# Reading a Nanobody Interface, One Change at a Time

The target is a leucine-rich repeat domain-containing protein from *Eubacterium callanderi*; the sequence shown may be only one domain of it.

Target sequence: MLKYIYLPSKIKTIAENAFYFSGVAELKLPESLEIIGDSAFYVCKNLEYVEIPKNVKSIGSHAFKSCSRLKTLVIKNDPEYIGDHIVSENTLIRCYKGSVVDQYCQKSNLNMEYL

Starting nanobody, numbered sequentially from its first residue: QVQLVESGGGLVQAGDSLRLSCAASGRIYSFSAFGWFRQALGKEREFVAVISWGDGKTYYTDSVKGRFTISRDNAKNTVYLQMNSLKPEDTAVYYCARVVLLGGDSFDEDYARYYWGQGTQVTVSS

A model of the two together, with the target as the first chain:
């Protein structure tokens, strides 16, 4: 069971499905990260909190979908691409008013809170 | 933020061709998309064409199909609009835009956010 994942500080991409259905509970995404692939953390049932690093440009479809314990996803930057259904309805997205993420949450009827 | 610099506008005669260029500063990713929009005097800005950087898929508004071609040059980080068989009704300020896709249908205004260049004037005399 993989509860804690150490990602190298130089990693730019987390591949599609990389941690699909993993037991990861404590996740620190490195500041170098630019791409979170489709379904990268799909069904990560033990994740409770994730903050998206400032250099992330793409968040793939279903990246954090069915993360049943994921209470909060913090996104402080403006990604260049956000896929379909990046979270399930139980997740609160925290973002800046007027941001790209704000618009995404509005059109997708997602639970959100302004930073 | 990435800047977009349009060039290539000018005054031409009906039937002429003109090529617009849009130089993008910074890194462009395969998931990036770029478009051309135009705004005629007294009218709202309207969609002309869009290209997906990675796979090169293109979409055009009906009034320019068969006459305009959007393309990109990966090495130069540049998007082009080749405008053939120009008509006076093509007269407008043409804007390059970086298109941020927000899930769902790709280029509907409800599913995208646009970041604009400064614009370049195209004038087509009869």
């Amino acid at each position: 069971m993989l509860k804690y994942i150490y990602l190298p500080s130089k990693i730019k991409t987390i591949a599609e499905n990389a941690f699909y259905f993993s037991g990861v509970a404590e996740l620190k995404l490195p500041e170098s990260l630019e791409i979170i692939g489709d379904s990268a953390f799909y069904v990560c049932k033990n994740l409770e909190y994730v903050e998206i690093p400032k250099n992330v440009k793409s968040i793939g479809s279903h990246a954090f979908k069915s993360c049943s314990r994921l209470k909060t996803l913090v996104i402080k930057n403006d990604p260049e691409y956000i896929g379909d259904h990046i979270v399930s309805e139980n997740t609160l997205i925290r973002c800046y008013k007027g941001s790209v993420v704000d618009q995404y949450c509005q059109k997708s009827n997602l639970n959100m809170e302004y930073l | 933020q990435v800047q977009l610099v349009e060039s290539g506008g000018g005054l031409v005669q009906a039937g002429d061709s003109l090529r617009l260029s849009c130089a993008a500063s910074g890194r462009i990713y395969s998931f990036s998309a770029f478009g051309w929009f135009r705004q005629a005097l007294g009218k709202e800005r309207e969609f002309v064409a869009v290209i997906s950087w990675g796979d090169g898929k293109t979409y055009y508004t009906d009034s320019v199909k068969g006459r305009f071609t959007i393309s990109r040059d990966n090495a130069k980080n540049t998007v082009y609009l080749q405008m053939n068989s120009l008509k006076p009704e093509d007269t407008a300020v043409y804007y390059c835009a970086r298109v941020v896709l927000l899930g769902g249908d790709s280029f509907d205004e409800d599913y995208a956010r646009y970041y604009w260049g400064q614009g370049t004037q195209v004038t087509v005399s009869s």

Every structure and every verdict below is computed, and nothing here has been measured at the bench.

## Trial 1: Y29W, V100F and Y111N

The first trial makes three changes to the starting nanobody: Y29W in CDR1, and V100F and Y111N in CDR3. Together they are computed to be unfavorable, so the starting design remains the baseline.

In the baseline, the binder's Tyr29 hydrogen-bonds to the target's Glu34 and rests against Lys57 and Glu80. The binder's Val100 touches Glu80, and its Tyr111 lies along Lys107 at the other side of the site. For the variant, none of the three new side chains is placed with confidence, so there are no new contacts to compare. Trp and Phe are both large and aromatic, which could in principle add contact, while Asn is smaller and more polar than Tyr. The contacts do not explain the result, and the trial cannot say which of the three is responsible.

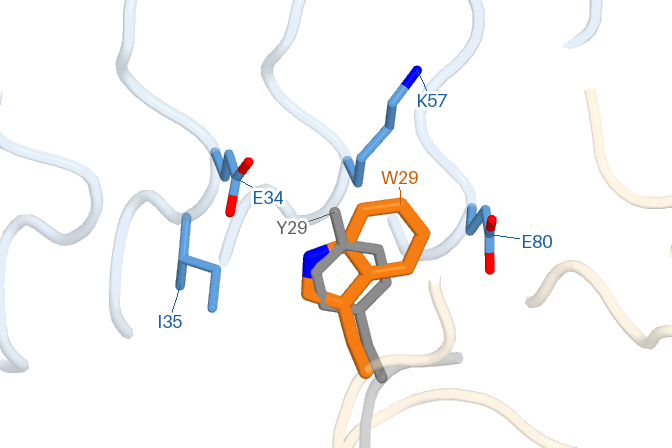
Close-up of Y29W, with the old side chain in gray, the new one in orange and the target's Glu34, Ile35, Lys57 and Glu80 in blue. In every panel, a dashed line is a polar contact in that particular model; the text follows the consensus of the predictions, so the two can differ.

## Trial 2: Y29L

This trial changes one residue of the same baseline, replacing Tyr29 in CDR1 with Leu. The swap is computed to be unfavorable, and the baseline stays as it is.

Tyr29 offers two things at once: a polar group that hydrogen-bonds to the target's Glu34, and a ring that lies against Lys57 and Glu80. Leu29 has neither the polar group nor the ring, and its position at the interface is not predicted firmly. Because this is a single change, the loss belongs to position 29. A likely reason is that a plain greasy side chain has little to offer a patch made of two acids and a lysine.

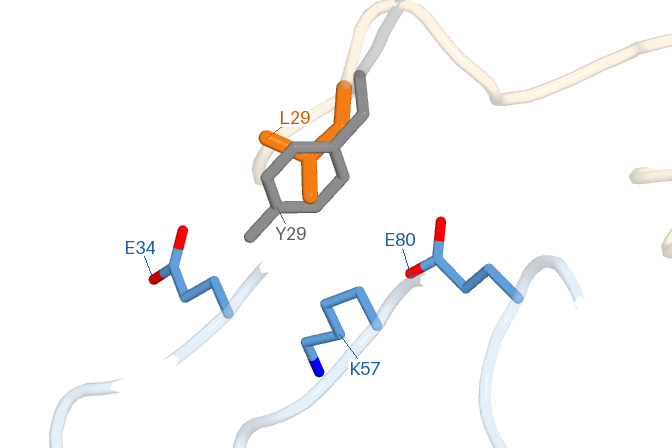
Close-up of Y29L beside the target's Glu34, Lys57 and Glu80.

## Trial 3: V100F, E109P and D110S

Here three CDR3 residues change together: V100F, E109P and D110S. The set is computed to be favorable, and all three changes are carried into a new baseline.

Val100 touches only the target's Glu80, whereas Phe100 reaches both Pro79 and Glu80. Neighboring Leu101, already paired backbone to backbone with Ile82, gains a second such bond with Glu80. Residue 109 has no steady contact with the target before or after. At 110, Asp has a glancing contact with Lys107, and Ser has an equally slight one with Gln103.

Not everything improves. Tyr29 no longer rests against Glu80, and the binder's Asp105 now sits near the target's Asp84, two negative charges close together. The broader contact of Phe100 is a plausible source of the gain, since a larger aromatic side chain can cover more surface, but the three changes are not separated here.

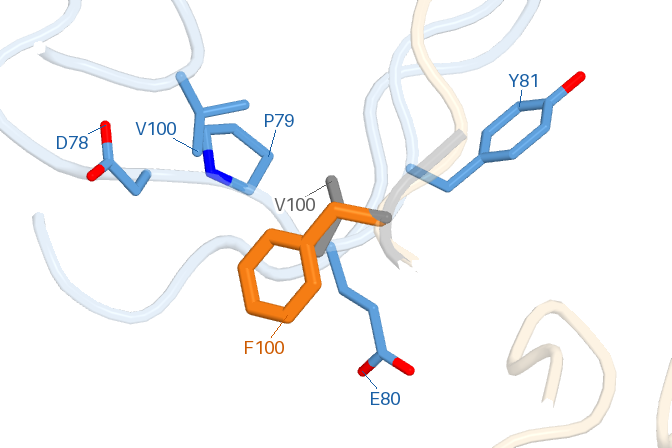
Close-up of V100F beside the target's Asp78, Pro79, Glu80, Tyr81 and Val100.

## Trial 4: Y29W and D105R

Two changes are made to the new baseline: Y29W in CDR1 and D105R in CDR3. The pair is computed to be favorable, and both changes join the baseline.

Tyr29 hydrogen-bonds to the target's Glu34 and leans on Lys57. Trp29 gives up that hydrogen bond but spreads over Glu34, Ile35 and Lys57. At 105, the change reverses a charge: Asp105 sits against the target's Asp84, while Arg105 forms a salt bridge with it. Elsewhere, Gly104 gains a backbone-to-backbone hydrogen bond with Ile82, and the backbone bond to Lys107 passes from Leu102 to Ser110.

Replacing a repulsive pair of charges with an attractive one probably helps, though Trp29 may contribute as well. Y29W was also part of the unfavorable set in Trial 1, so its effect may depend on what surrounds it.

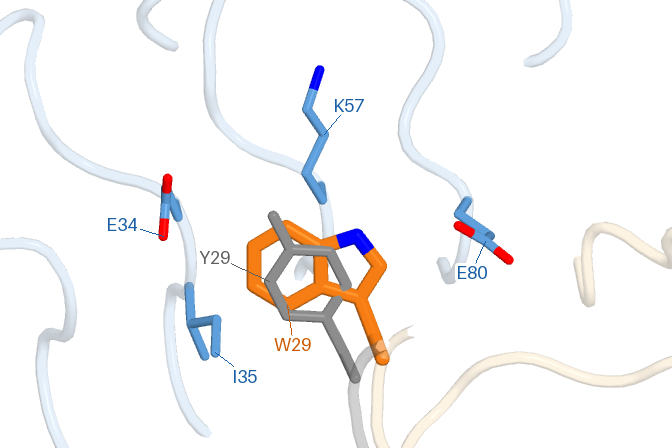
Close-up of Y29W beside the target's Glu34, Ile35, Lys57 and Glu80.

## Trial 5: S32R and G104E

This trial pairs S32R in CDR1 with G104E in CDR3. Together they are computed to be strongly unfavorable, and neither is kept.

In the baseline, Ser32 hydrogen-bonds to the target's Glu80, and Gly104 pairs through its backbone with Ile82. Neither replacement is placed with confidence. On charge alone, Arg32 might be expected to suit Glu80, so that half of the result has no obvious explanation. Glu104 is easier to fault: it brings a negative charge to a stretch of the target that already holds Glu80 and Asp84. That remains an inference, because the two changes were made together.

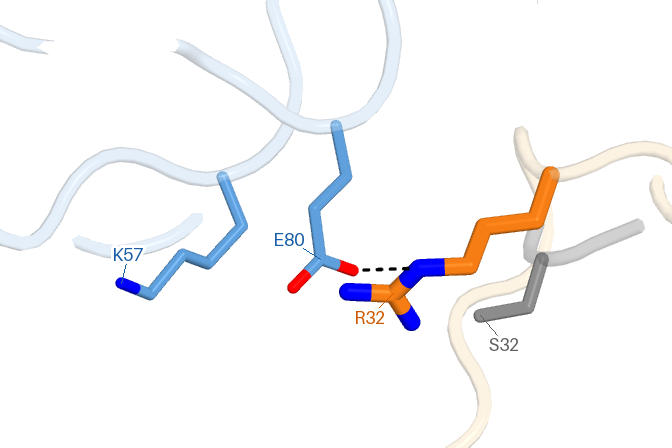
Close-up of S32R beside the target's Lys57 and Glu80.

## Trial 6: V99N

A single CDR3 change replaces Val99 with Asn. It is computed to be strongly unfavorable, and the baseline keeps Val99.

Val99 makes only a marginal contact with the target's Glu80, and Asn99 has no dependable predicted position. The change swaps a greasy side chain for a polar one of similar size. So slight a contact does not account for so large a loss. The trial shows that position 99 matters in the prediction, but not why.

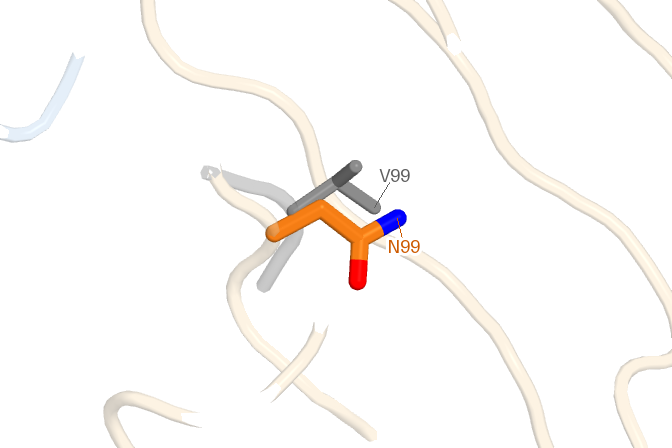
Close-up of V99N, where no target residue lies near enough to be drawn.

## Trial 7: G103A, S110R and A112M

Three CDR3 residues change here: G103A, S110R and A112M. The combination is computed to be strongly unfavorable, and the baseline is unchanged.

All three baseline residues meet the target through their backbones: Gly103 with Ile82, Ser110 with Lys107 and Ala112 with Gln103. The variant's contacts are too uncertain to read. Each replacement is larger than the residue it displaces, and Arg110 also puts a positive charge near the target's Lys107. Crowding or repulsion could disturb this closely fitted loop, but the trial does not show which change does the harm.

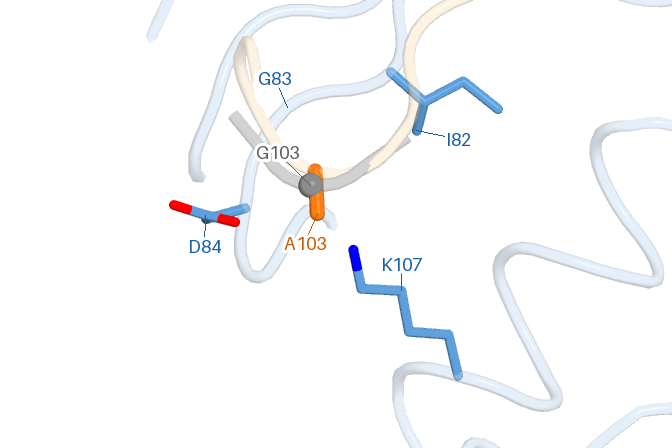
Close-up of G103A beside the target's Ile82, Gly83, Asp84 and Lys107.

## Trial 8: F100L and L101P

Two neighbors in CDR3 change together: F100L and L101P. The pair is computed to be strongly unfavorable, and both original residues stay.

Phe100 lies against the target's Pro79, Glu80 and Val100. Next to it, Leu101 is bonded backbone to backbone with Glu80 and Ile82, while its side chain covers Tyr81. Neither replacement is positioned with confidence. Leu100 is greasy but lacks the aromatic ring, and Pro101 is poorly suited to a place held by backbone pairing. The proline is a reasonable suspect, although the trial cannot separate it from the loss of Phe100.

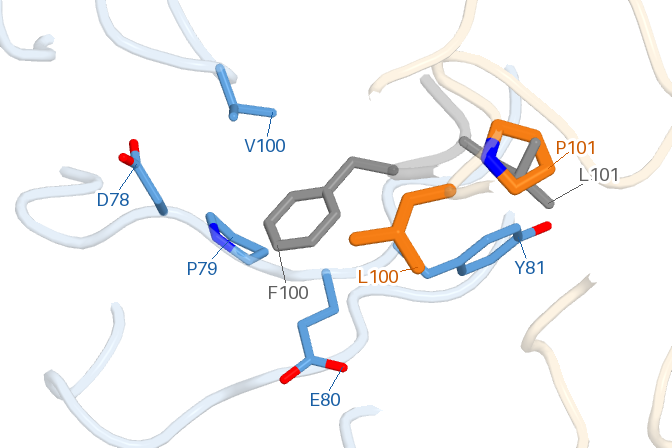
Close-up of F100L and L101P beside the target's Asp78, Pro79, Glu80, Tyr81 and Val100.

## Trial 9: Y111N

One change is made near the end of CDR3: Tyr111 becomes Asn. It is computed to be favorable, and Asn111 enters the baseline.

Tyr111 rests against the target's Lys107, and the smaller Asn111 still does. The rest of the loop shifts a little. Leu102 gives up Tyr104 and gains Ile82, and Ser110 now reaches Lys107 with its side chain instead of its backbone. Gly103 loses its backbone pairing with Ile82.

With gains and losses this mixed, the contacts give only a partial explanation. A compact polar side chain may simply suit the charged Lys107 better than a bulky ring. The same change belonged to the unfavorable set in Trial 1, but here it is tested alone, in a different baseline.

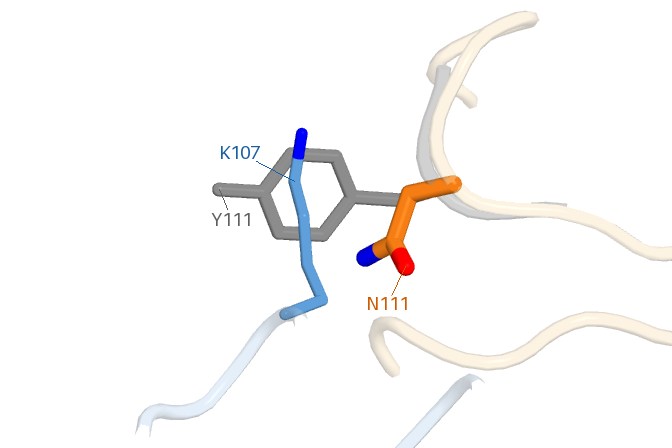
Close-up of Y111N beside the target's Lys107.

## Trial 10: R98L

A single change at the start of CDR3 replaces Arg98 with Leu. It is computed to be strongly unfavorable, so Arg98 stays.

Arg98 forms a salt bridge with the target's Glu80. Leu98 carries no charge and cannot replace that bond, and its own placement is uncertain. Losing the charge partner of Glu80 is the likely reason for the drop.

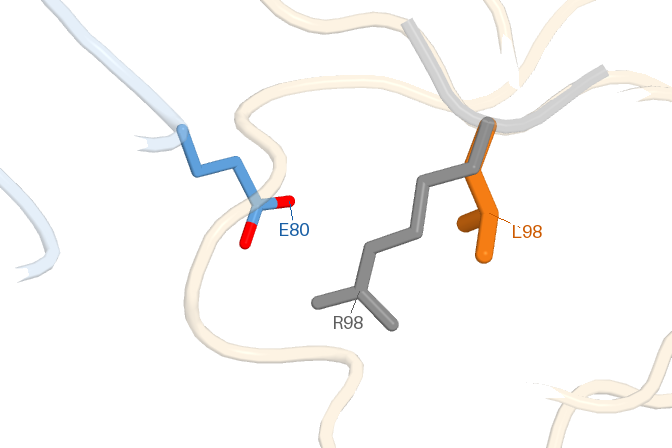
Close-up of R98L beside the target's Glu80, with the variant laid onto the earlier design's pose.

## Trial 11: F31L

This trial changes Phe31 in CDR1 to Leu. On its own, the change is computed to be strongly unfavorable, and Phe31 is retained.

Phe31 touches more of the target than most binder residues do, meeting Ile35, Lys57, Ser58, Glu80 and Tyr81. Leu31 is also greasy, but it is smaller and has no ring, and no reliable contacts are predicted for it. The likely lesson is that greasiness alone is not enough here, and that the breadth of an aromatic ring matters.

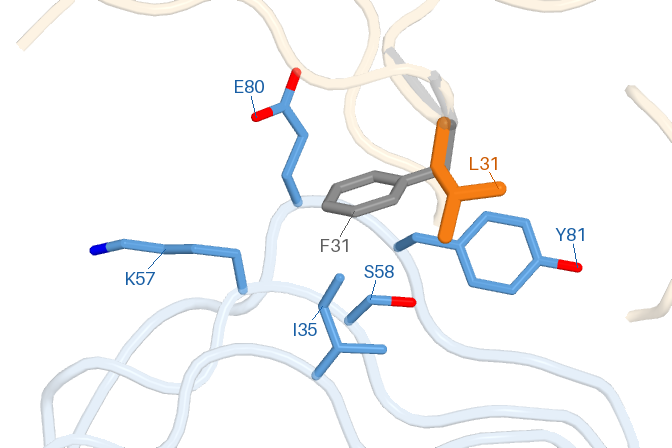
Close-up of F31L beside the target's Ile35, Lys57, Ser58, Glu80 and Tyr81, with the variant laid onto the earlier design's pose.

## Trial 12: F100I, G103S and G104D

Three CDR3 changes come together: F100I, G103S and G104D. The set is computed to be strongly unfavorable, and none is carried forward.

Phe100 covers the target's Pro79 and Glu80, Gly103 comes only marginally close to Ile82 and Asp84, and Gly104 pairs through its backbone with Ile82. The variant's arrangement is not predicted with confidence. Ile100 loses the ring, while Asp104, like Glu104 in Trial 5, adds negative charge near an acidic part of the target. Either could contribute, and the trial does not divide the blame.

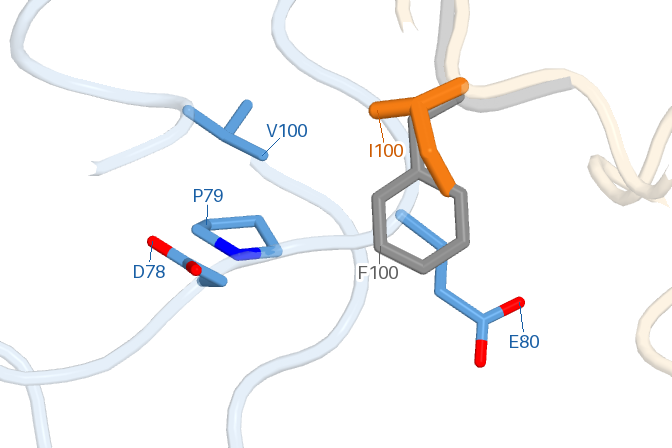
Close-up of F100I beside the target's Asp78, Pro79, Glu80 and Val100.

## Trial 13: F100V

Phe100 alone changes to Val, the residue found there in the starting design. The change is computed to be strongly unfavorable, and Phe100 remains in the baseline.

This variant does have readable contacts. Val100 still touches the target's Glu80 but no longer reaches Pro79. Other contacts go too: Ser32's hydrogen bond to Glu80, Leu101's backbone bond with Glu80, and Leu102's contact with the target's Val100. The smaller side chain probably leaves this part of the interface less well covered. Since nothing else changes, the result isolates the value of Phe100 in the current baseline.

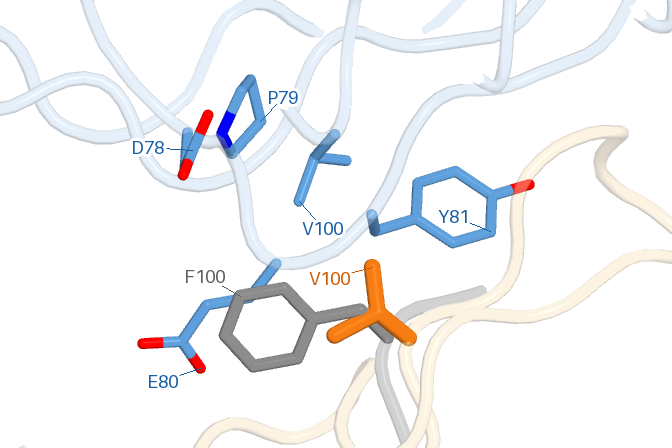
Close-up of F100V beside the target's Asp78, Pro79, Glu80, Tyr81 and Val100.

## Trial 14: L101A and R105L

Two CDR3 changes are paired: L101A and R105L. They are computed to be strongly unfavorable together, and the baseline keeps Leu101 and Arg105.

Ala101 retains the listed contacts of Leu101, namely backbone bonds with the target's Glu80 and Ile82 and a touch against Tyr81. Arg105 bonds to Tyr81 through its backbone, whereas Leu105 has no steady contact. Around them, Phe100 loses Pro79, Leu102 loses Gln103, and Gly104 loses its pairing with Ile82. There are gains as well: Leu102 forms a backbone bond to Lys107, Gly103 pairs with Ile82, and Asn111 hydrogen-bonds to Gln103.

These exchanges do not fully explain so large a drop. Leu105 also removes a positive charge from the neighborhood of Asp84, which may matter.

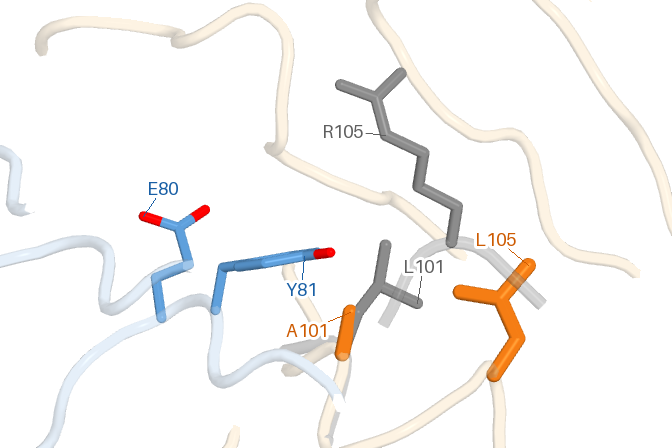
Close-up of L101A and R105L beside the target's Glu80 and Tyr81.

## Trial 15: R98V and N111R

This trial joins R98V and N111R, at opposite ends of CDR3. The pair is computed to be strongly unfavorable, and neither change is accepted.

Arg98 holds the target's Glu80 through a salt bridge, and Asn111 rests against Lys107. Neither new side chain has a trustworthy placement. Val98 cannot form the salt bridge, which agrees with the result for Leu98 in Trial 10. Arg111 would bring a positive charge toward the positive Lys107, a second possible cause that this trial cannot weigh separately.

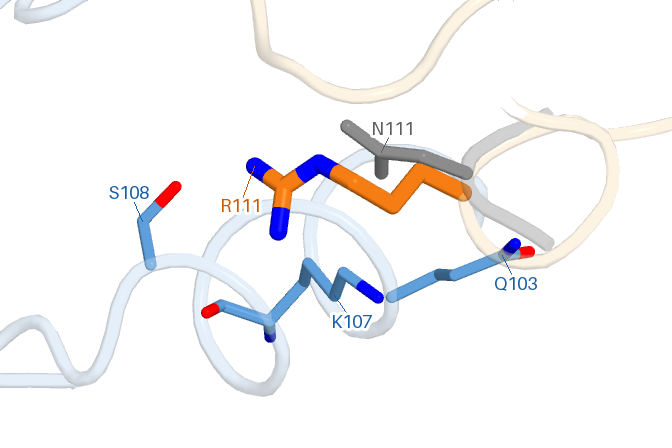
Close-up of N111R beside the target's Gln103, Lys107 and Ser108, with the variant laid onto the earlier design's pose.

## The best design

The best design is the baseline set in Trial 9. It carries Y29W, V100F, D105R, E109P, D110S and Y111N, and its predicted improvement over the starting nanobody is large.

Final nanobody sequence: QVQLVESGGGLVQAGDSLRLSCAASGRIWSFSAFGWFRQALGKEREFVAVISWGDGKTYYTDSVKGRFTISRDNAKNTVYLQMNSLKPEDTAVYYCARVFLLGGRSFDPSNARYYWGQGTQVTVSS

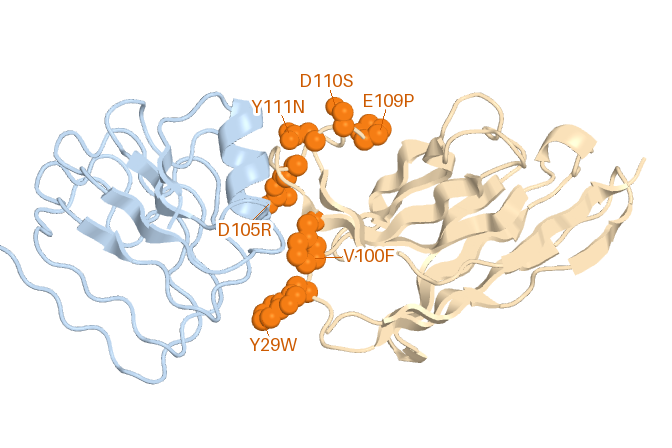
The whole final complex, with the target in pale blue, the binder in pale orange and the side chains that differ from the start shown as orange spheres.

## What this target wants from a binder

The predictions favor broad aromatic side chains against the target's loops. Phe31 is the clearest case in CDR1, since Leu in its place fails alone. Phe100 is its counterpart in CDR3: Val fails alone, while Leu and Ile fail only in company. At 29, Leu is disfavored and Trp belongs to the best design, though Trp was never tested by itself.

They also favor positive charge facing the target's acids. Arg98 opposite Glu80 has the strongest support. Arg105 near Asp84 is better supported than Asp or Leu, but always alongside other changes. Arg27, which forms a salt bridge with Glu34, was never varied.

The middle of CDR3 appears to need its backbone pairing with Glu80 and Ile82. Leu101, Gly103 and Gly104 are best left alone: proline at 101 and acids at 104 look risky, though each was tested only in combination. Val99 should stay too, for reasons the contacts do not reveal.

Near Lys107, small polar residues do well. Asn111 is favored over Tyr in a direct comparison, and Ser110 sits in the best design. Arg at either position appears only in unfavorable sets, which fits a caution against adding positive charge there.